Substitutions in a nanobody against a bacterial PIN domain-containing protein

Target, a bacterial PIN domain-containing protein (possibly a single domain of it): MNHTPYPVVLDACVLYPSFLRDLLIRLGLTGLYQPKWSAIIENEWQRHLLANRTDLTEDQIQRTAMLMNKAVPDAMVTGFEPLIDSIDLPDVDDRHVAAAAVRSNAEIIVTFNLKDFLAPALDAFGIEALHPDDFG

Starting nanobody, numbered sequentially and not by an antibody scheme: QVQLVESGGGLVQAGDSLRLSCAASGRTSSILSYGWFRQAPGKERERVASIFTPIGLTDYADSVKGRFTISRDNAKRTLYLQMNTLKPEDTAVYYCAALYRGEWLYWGQGTQVTVSS

Predicted starting complex, target first:
């Protein structure tokens, strides 16, 4: 009997470091959980890499995103944008991450930004933010 | 709003070392990367070094690799640039910057570093 693994939204900041991105994707491919991300999350870690890494080109970064989506074809969450404004978080620019979690029925968001995701609104949806060290 | 203030610049001779500091204040909780940039007279501003603070992941321009080290003291909210084996071509105004949502949005006023031969 196959069991559906739990959907988990990966925030852009945990997808930024290549070794952590590779680890999280490999764990999802083993069936321990279903990785979830969005076009907005992709754009955020891609822009962060481009701004920070002088040795990477935009084409290399776009190829990385393509390979991630090929490896985990069910990860991309769409249709969450109408939810963004209804989610009350300390930083309005984090609301899309929570919206993607609601849309995908994820109960976990993996992020370095735990403080920004400690909000009553997330408790109401049954969503918990975890540091990657605590998730693994 | 994030405020950045650099210090530690000065006049030194080739081969000397300097350490720059950048004090960060304001709403820094959403800032996960900081960097040092420099601009020499008549040249474009260039990235020198950056750090992704949650795990201490660094990146350096080729011209400074092995000579410069970026670091951050989280308790003091202070960014550092240790500059060793300084060369005349390192002469520039050095700027501290903070990365917000993919853009180097916050900048300090700059500190002058002058390296004489």
């Amino acid at each position: 009997m196959n069991h559906t693994p739990y959907p988990v939204v990966l925030d852009a900041c945990v997808l930024y470091p290549s070794f952590l991105r590779d680890l999280l994707i490999r764990l999802g491919l083993t069936g321990l959980y279903q990785p979830k991300w969005s076009a907005i999350i992709e754009n955020e870690w891609q822009r962060h890499l481009l701004a920070n890494r002088t040795d990477l080109t935009e084409d290399q970064i776009q190829r990385t995103a393509m390979l991630m989506n090929k490896a985990v074809p069910d990860a991309m969450v769409t249709g969450f944008e109408p939810l963004i404004d209804s989610i009350d978080l300390p930083d309005v620019d984090d609301r899309h991450v929570a919206a993607a979690a609601v849309r995908s029925n994820a109960e976990i968001i993996v992020t370095f930004n735990l403080k920004d995701f400690l909000a009553p609104a997330l408790d109401a949806f049954g969503i918990e933010a975890l540091h990657p060290d605590d998730f693994g | 709003q994030v405020q950045l203030v650099e210090s530690g610049g000065g006049l030194v001779q080739a081969g000397d070392s300097l350490r720059l500091s950048c004090a960060a204040s304001g709403r820094t909780s959403s800032i996960l990367s900081y960097g040092w940039f420099r601009q020499a007279p008549g040249k474009e501003r260039e990235r020198v070094a950056s750090i992704f603070t949650p795990i201490g992941l660094t990146d350096y321009a080729d011209s400074v690799k092995g000579r410069f080290t970026i670091s951050r003291d989280n308790a003091k909210r202070t960014l550092y640039l240790q500059m060793n084996t300084l060369k005349p071509e390192d002469t520039a105004v050095y700027y501290c910057a903070a990365l917000y949502r993919g853009e180097w949005l916050y900048w300090g006023q700059g500190t002058q570093v002058t390296v004489s031969s």

All structures and binding outcomes here are computed predictions, with no affinity measurements behind them.

1. What happens when the binder's Tyr100, in CDR3, changes to Arg? Prediction: modelled binding is about the same, so the starting design remains the incumbent, the best design so far. Tyr100 hydrogen-bonds to target Asp93, whereas Arg100 lies against Asp93 and forms salt bridges with it and with target Asp91. Meanwhile, the binder's Arg101 loses its bridges to target Asp91 and Asp94. The adjacent arginines may be competing for the same acidic patch.

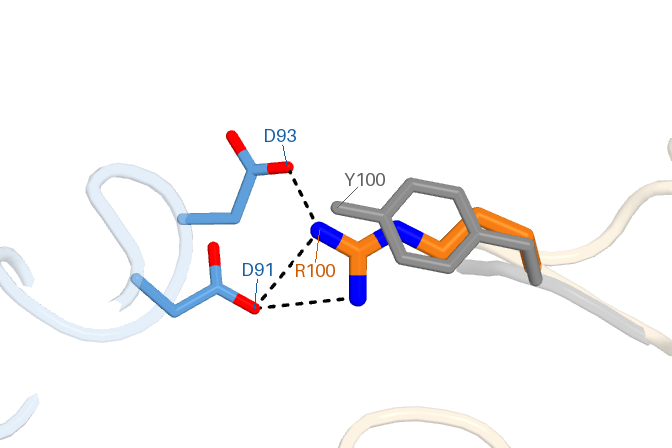
Tyr100 to Arg beside target Asp91 and Asp93, with the old side chain in gray, the new one in orange and target residues in blue. Only one of the repeated predictions is pictured each time, with dashes for its possible hydrogen bonds; the text goes by what most predictions agree on, which may be fewer bonds.

2. How does Trp104 to Ile, further along CDR3, fare? Prediction: the modelled interaction gets weaker, and Trp stays. Tryptophan rests on target Ala51 and hydrogen-bonds to its backbone, while the smaller isoleucine, with no side-chain donor, finds no lasting contact. Binder Leu99 also comes away from target His48 and Ala51. New packing elsewhere, against target His48 and Asn52, apparently cannot compensate.

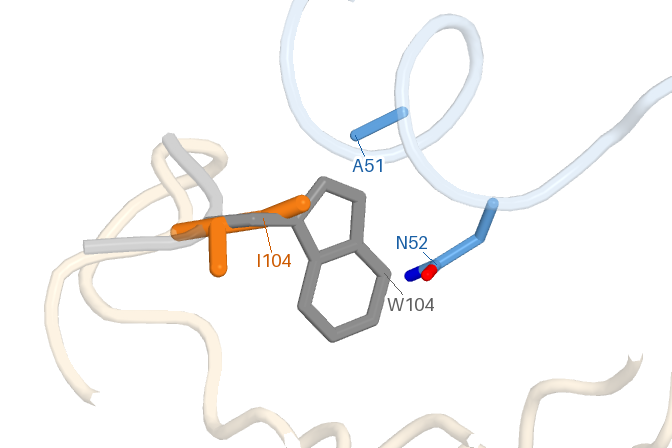
Trp104 to Ile, with target Ala51 and Asn52.

3. What follows from changing Asp59 to Phe in CDR2? Prediction: the variant is inferior by the score and is set aside. Asp59 sits near the like charge of target Asp55. Phenylalanine removes that pairing but only grazes target Asn52. The binder's own Arg47 gains a hydrogen bond to the Asn52 backbone, while its Leu57 leaves target Pro17. A large nonpolar ring may be a poor match for this polar stretch.

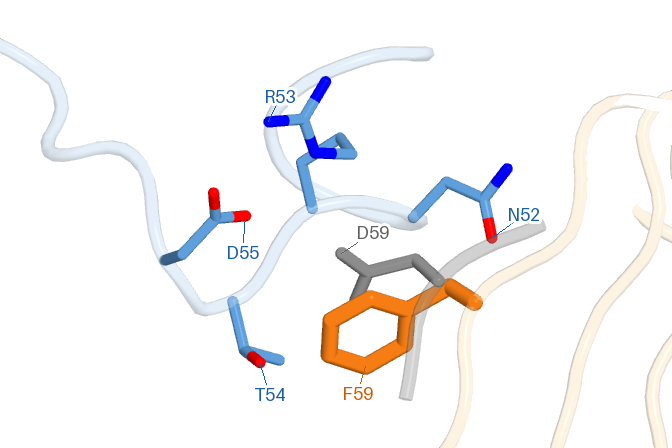
Asp59 to Phe, with target Asn52, Arg53, Thr54 and Asp55.

4. Does Gly56 to Asp, also in CDR2, make a difference? Prediction: computed binding is essentially unchanged, and the incumbent stands. Neither residue holds a steady contact with the target. Binder Leu57 again loses touch with target Pro17, which suggests that this loss alone need not be costly.

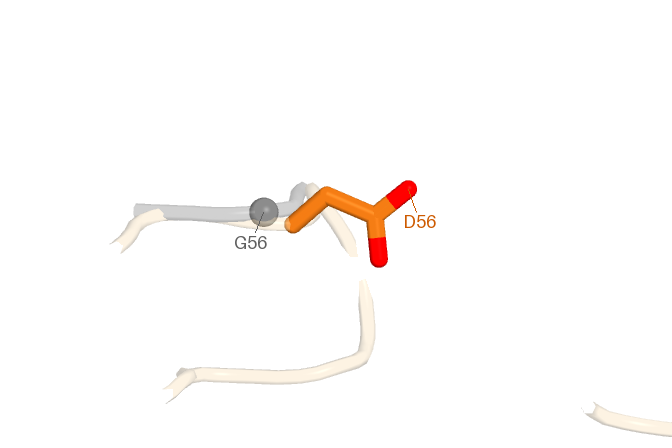
Gly56 to Asp, with no target residue near enough to be drawn.

5. What about the next residue, Leu57 to Arg? Prediction: this design is less likely to bind, by the model, so Leu is kept. Leucine offers a nonpolar surface to target Pro17, whereas arginine brings a positive charge close to target Arg53. Repulsion, added to the lost packing, is a plausible cause.

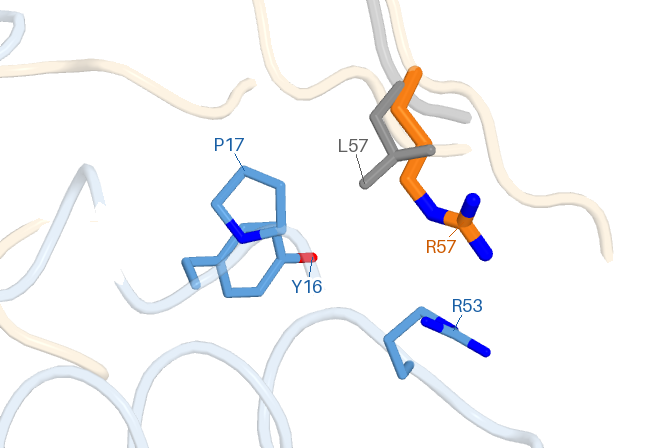
Leu57 to Arg, with target Tyr16, Pro17 and Arg53.

6. In CDR1, what does Arg27 to Tyr do? Prediction: the variant is level with the incumbent by the score and is not adopted. Arg27 merely brushes target Pro90. Tyr27 hydrogen-bonds to target Asp116, and binder Ser30 now does so too. These bonds may add little because they replace similar ones with water.

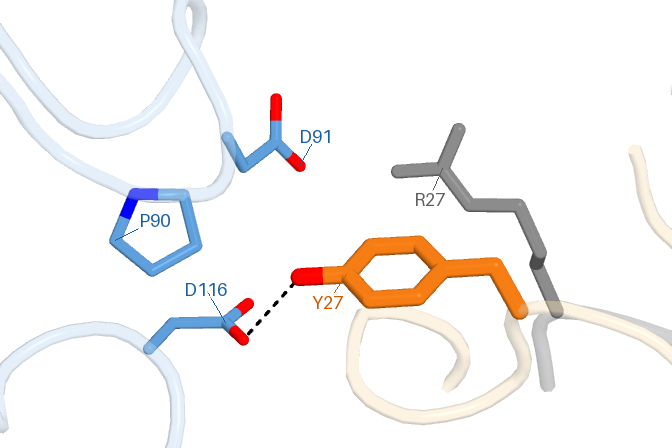
Arg27 to Tyr, with target Pro90, Asp91 and Asp116.

7. And if the substitution is Arg27 to Ile? Prediction: modelled binding again holds steady, and Arg remains. The faint contact with target Pro90 goes, and isoleucine finds no stable partner. Binder Ser30 gains a hydrogen bond to target Asp116, while binder Glu103 loses its salt bridge to target Arg47. With charged, aromatic and aliphatic residues faring alike, position 27 seems to contribute little.

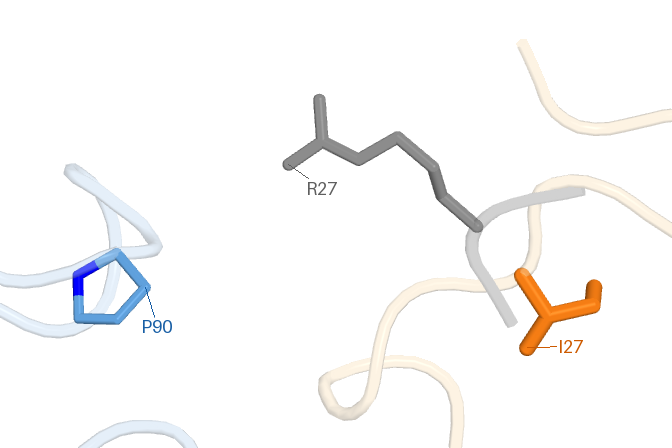
Arg27 to Ile, with target Pro90.

8. Back in CDR3, how does the design respond to Arg101 to Gln? Prediction: the substitution is expected to weaken binding and is dropped. Arg101 forms salt bridges with target Glu44, Asp91 and Asp94. Glutamine keeps the backbone hydrogen bond to target Arg47 and the packing on Asp93, and it hydrogen-bonds to Asp93 as well, but a neutral amide cannot form salt bridges. Binder Phe52 and Leu57 also part from target His48 and Pro17, respectively. This acidic patch appears to favor a positive charge.

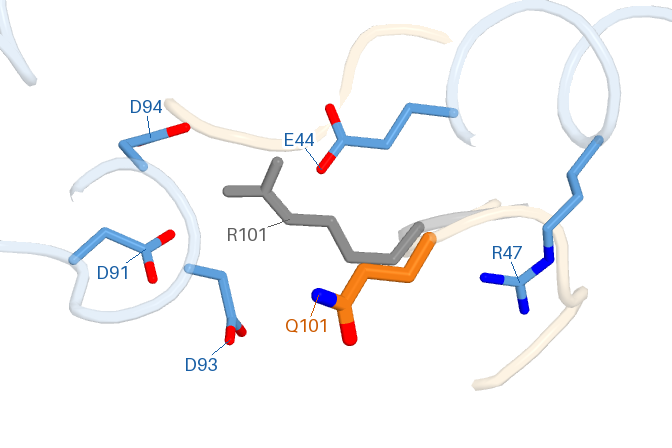
Arg101 to Gln, with target Glu44, Arg47, Asp91, Asp93 and Asp94.

9. What comes of Phe52 to Gly in CDR2? Prediction: modelled binding is far weaker, and Phe stays. The ring nestles among target Cys13, Tyr16, Pro17, His48 and Phe112. With glycine, the binder cannot be placed on the target with confidence, so there are no reliable new contacts to compare. The ring probably anchors the interface in this largely nonpolar patch.

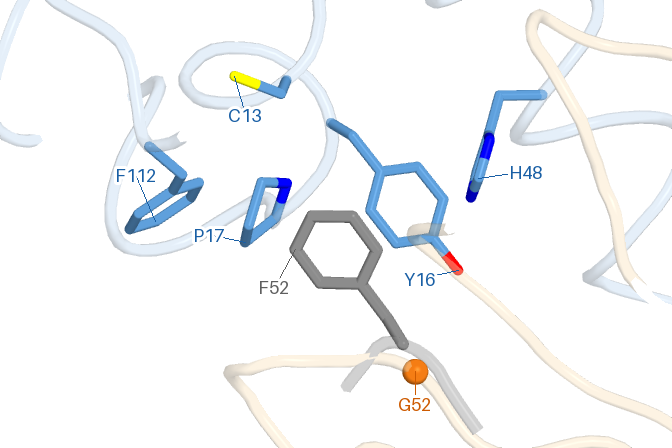
Phe52 to Gly, with target Cys13, Tyr16, Pro17, His48 and Phe112.

10. Where does Leu99 to Gln, in CDR3, leave the design? Prediction: it is inferior by the score, and the incumbent holds. Leucine leans on target His48 and Ala51, whereas glutamine hydrogen-bonds to target Asn52. Binder Ser50 loses its own bond to Asn52, and binder Glu103 loses its bridge to target Arg47. The new bond may come at too high a price in existing ones.

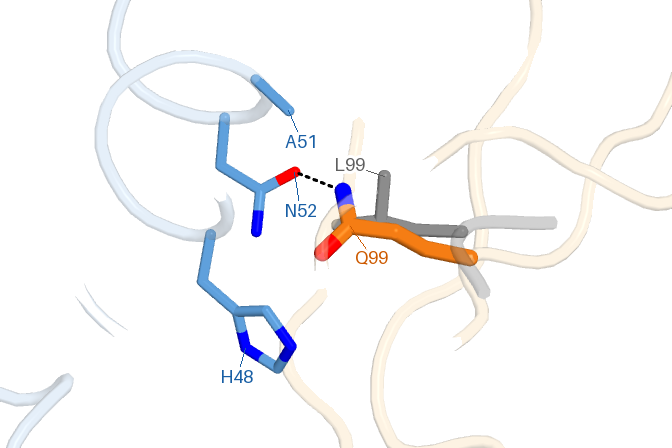
Leu99 to Gln, with target His48, Ala51 and Asn52.

11. What is the effect of Gly102 to Glu in the same loop? Prediction: the modelled interaction gets weaker, so Gly is retained. Glycine lightly touches target Arg47, His48 and Ala51. Glutamate presses against target Glu44 and Arg47, setting acid beside acid, and binder Arg101 loses its backbone hydrogen bond to that arginine. Repulsion and crowding could both contribute.

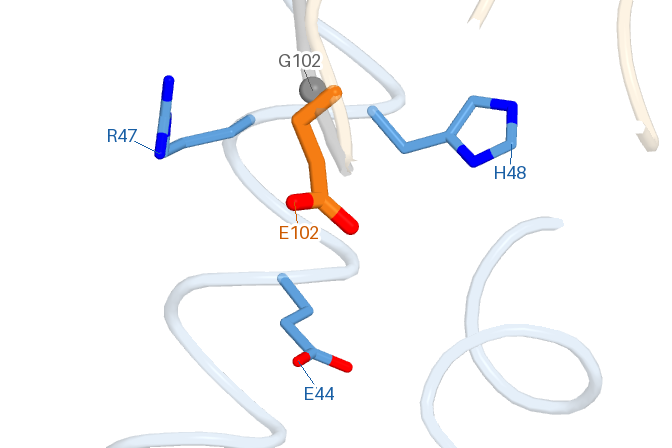
Gly102 to Glu, with target Glu44, Arg47 and His48.

12. How does the neighboring Glu103 to Tyr compare? Prediction: computed binding is stronger, and this variant becomes the incumbent. Glutamate forms a salt bridge with target Arg47, while tyrosine both hydrogen-bonds to that residue and lies against it. Binder Tyr100 and Arg101 also gain packing on target Asp93 and Asp94, respectively. A broad ring may suit the arginine's flat end, and shedding a negative charge may help the loop settle beside the acidic patch.

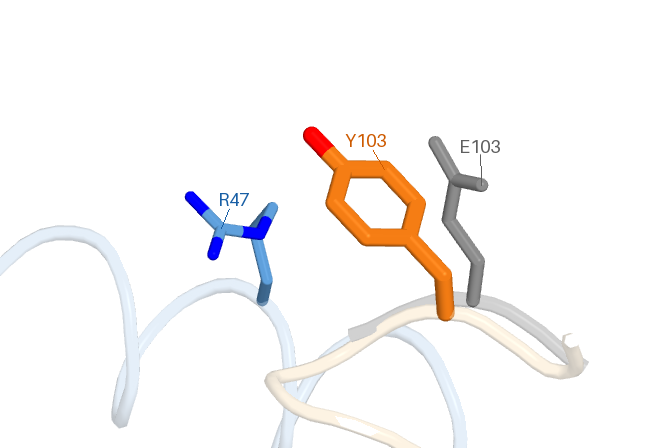
Glu103 to Tyr, with target Arg47.

13. With Tyr103 carried forward, what does Arg101 to Lys bring? Prediction: the design is about as likely to bind, by the model, and Arg stays. Lysine keeps the salt bridge to target Asp94 and the backbone bond to target Arg47, and it rests against Glu44 and Asp93. The bridges to target Glu44 and Asp91 go, as does the contact of binder Leu99 with target Ala51. Set beside round 8, this suggests that positive charge matters more here than the exact set of bridges.

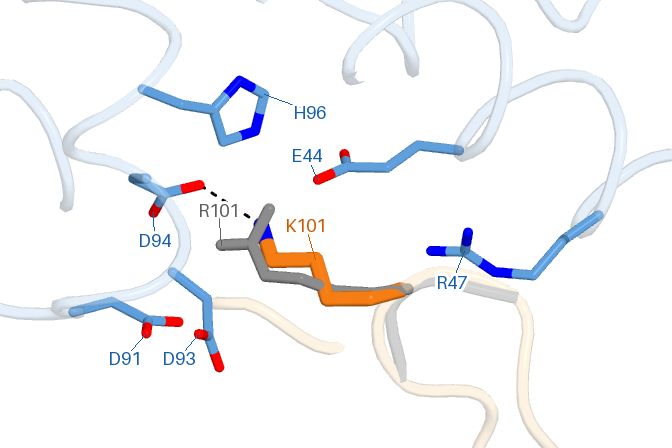
Arg101 to Lys, with target Glu44, Arg47, Asp91, Asp93, Asp94 and His96.

14. What happens in CDR3 with Leu99 to Asp? Prediction: the substitution is expected to strengthen binding, and it joins Tyr103 in the new incumbent. Aspartate trades leucine's packing on target His48 and Ala51 for a hydrogen bond to target Asn52. Binder Ser50 adds a bond to the Asn52 backbone, and binder Trp104 settles against Asn52. Some contacts go: binder Ser33 and Tyr103 lose their hydrogen bonds to target Asn52 and Arg47, respectively, and binder Arg101 loses its packing on target Asp94. Glutamine also reaches Asn52 in round 10, so that bond alone is no explanation. The shorter, charged aspartate may fit better alongside Ser50, though the two rounds start from different incumbents.

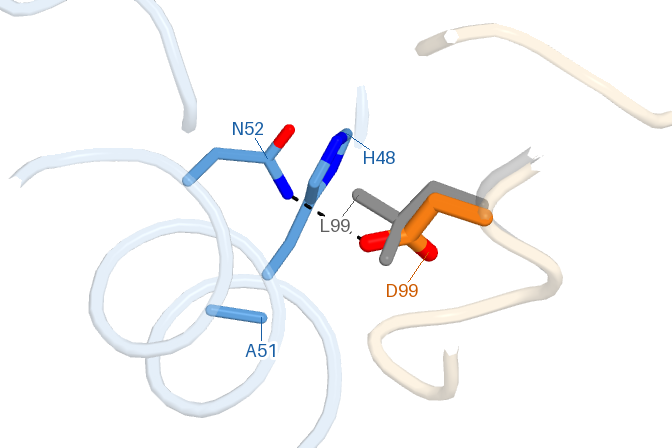
Leu99 to Asp, with target His48, Ala51 and Asn52.

15. How does Phe52 to Gly play out in this incumbent? Prediction: the design is far less likely to bind, by the model, and is discarded. Here the CDR2 ring contacts target Tyr16, Pro17, His48 and Phe112, and without it the binding arrangement is again uncertain. The CDR3 substitutions apparently cannot stand in for it.

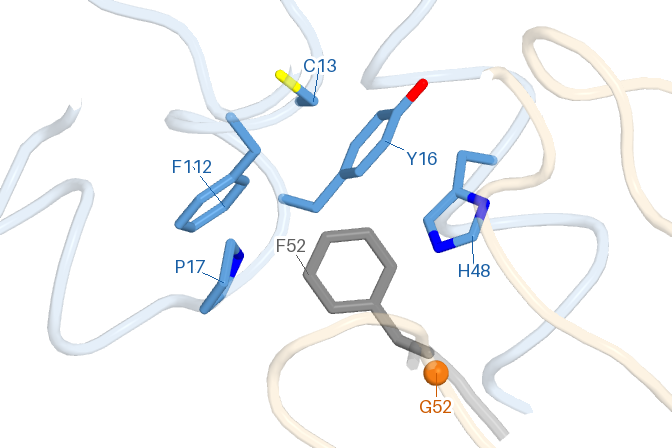
Phe52 to Gly, shown among target Cys13, Tyr16, Pro17, His48 and Phe112.

16. What about Pro54 to Phe, nearby in CDR2? Prediction: modelled binding is weaker, and Pro is kept. Both residues sit against target Phe112. With phenylalanine, binder Ser29 gains a backbone hydrogen bond to target Asn113, and binder Ser30 bonds to target Asp91 and Asp116. However, binder Leu32 and Ser33 lose their packing on target Cys13 and His48, respectively. The contacts do not settle the cause, though proline may hold the loop in a useful shape.

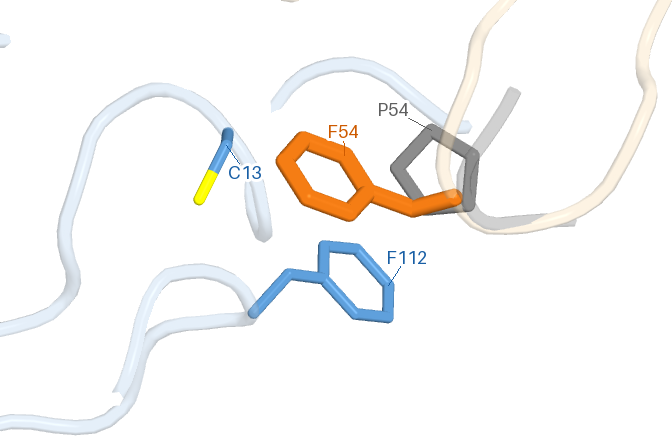
Pro54 to Phe, with target Cys13 and Phe112.

17. What does Tyr103 to Ile do in CDR3? Prediction: the variant is far inferior by the score, so Tyr remains. Tyrosine lies along target Arg47, which isoleucine scarcely reaches. Since Tyr103 no longer hydrogen-bonds to that arginine in this incumbent, its value probably lies in the ring's broad contact, which a short, branched side chain cannot supply.

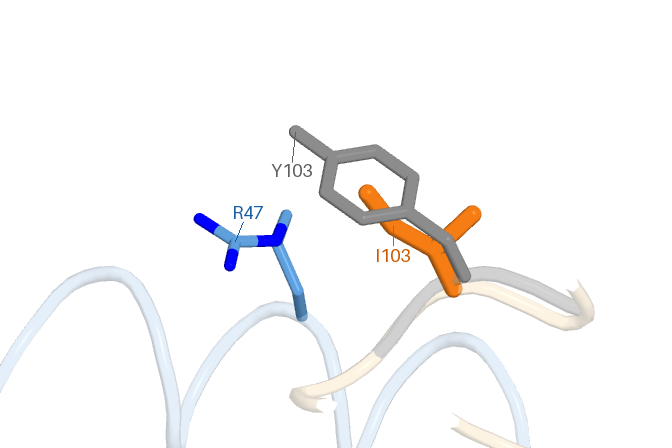
Tyr103 to Ile, with target Arg47.

18. How does Ser50 to Phe, in CDR2, turn out? Prediction: the modelled interaction gets much weaker, and the incumbent stands. Serine hydrogen-bonds to both the side chain and the backbone of target Asn52, whereas phenylalanine can only lean on it. Binder Leu57 also leaves target Pro17, and binder Asp59 loses a hydrogen bond to target Thr54. The bulky ring likely disrupts a close-fitting polar network.

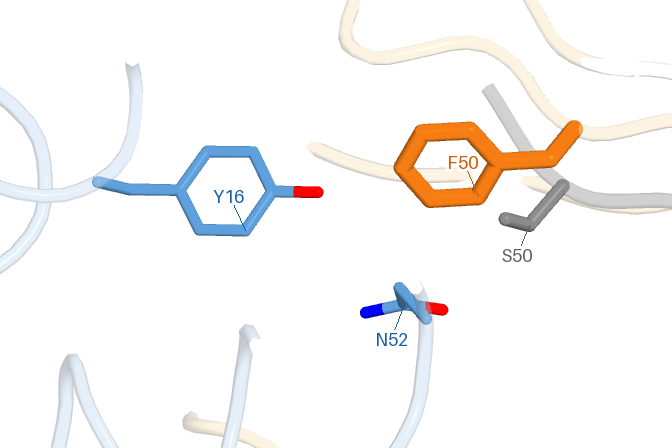
Ser50 to Phe, with target Tyr16 and Asn52.

The best design overall carries Glu103 to Tyr and Leu99 to Asp. Its predicted binding is far stronger than that of the starting nanobody, and its interface is modelled with confidence.

Final sequence: QVQLVESGGGLVQAGDSLRLSCAASGRTSSILSYGWFRQAPGKERERVASIFTPIGLTDYADSVKGRFTISRDNAKRTLYLQMNTLKPEDTAVYYCAADYRGYWLYWGQGTQVTVSS

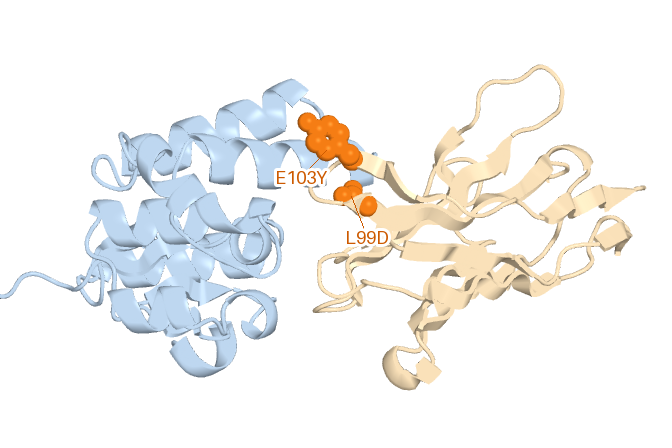
The whole final complex, with the target in pale blue, the binder in pale orange and the substituted side chains, Asp99 and Tyr103, as orange spheres.

What, then, does this target want from a binder? The predictions favor an aromatic anchor at binder position 52, set among target Tyr16, Pro17, His48 and Phe112 and flanked by the binder's nonpolar Pro54, Ile55 and Leu57. Around target Asn52 they favor short hydrogen-bonding side chains, the binder's Ser50 and Asp99, with Trp104 bonded to the backbone of target Ala51. Binder Asp59 also suits this stretch, pairing with target Arg53 and hydrogen-bonding to Thr54 in the final model. Toward target Glu44, Asp91 and Asp94 they favor Arg or Lys at binder position 101, and against target Arg47 a tyrosine ring at 103.

On the binder, the predictions argue against removing the rings at 52, 103 or 104, neutralizing 101, or placing Phe at 50, 54 or 59 or Gln at 99. They also disfavor Arg at 57 beside target Arg53 and Glu at 102 beside target Glu44. The substitutions tried at 27, 56 and 100 bring no predicted gain.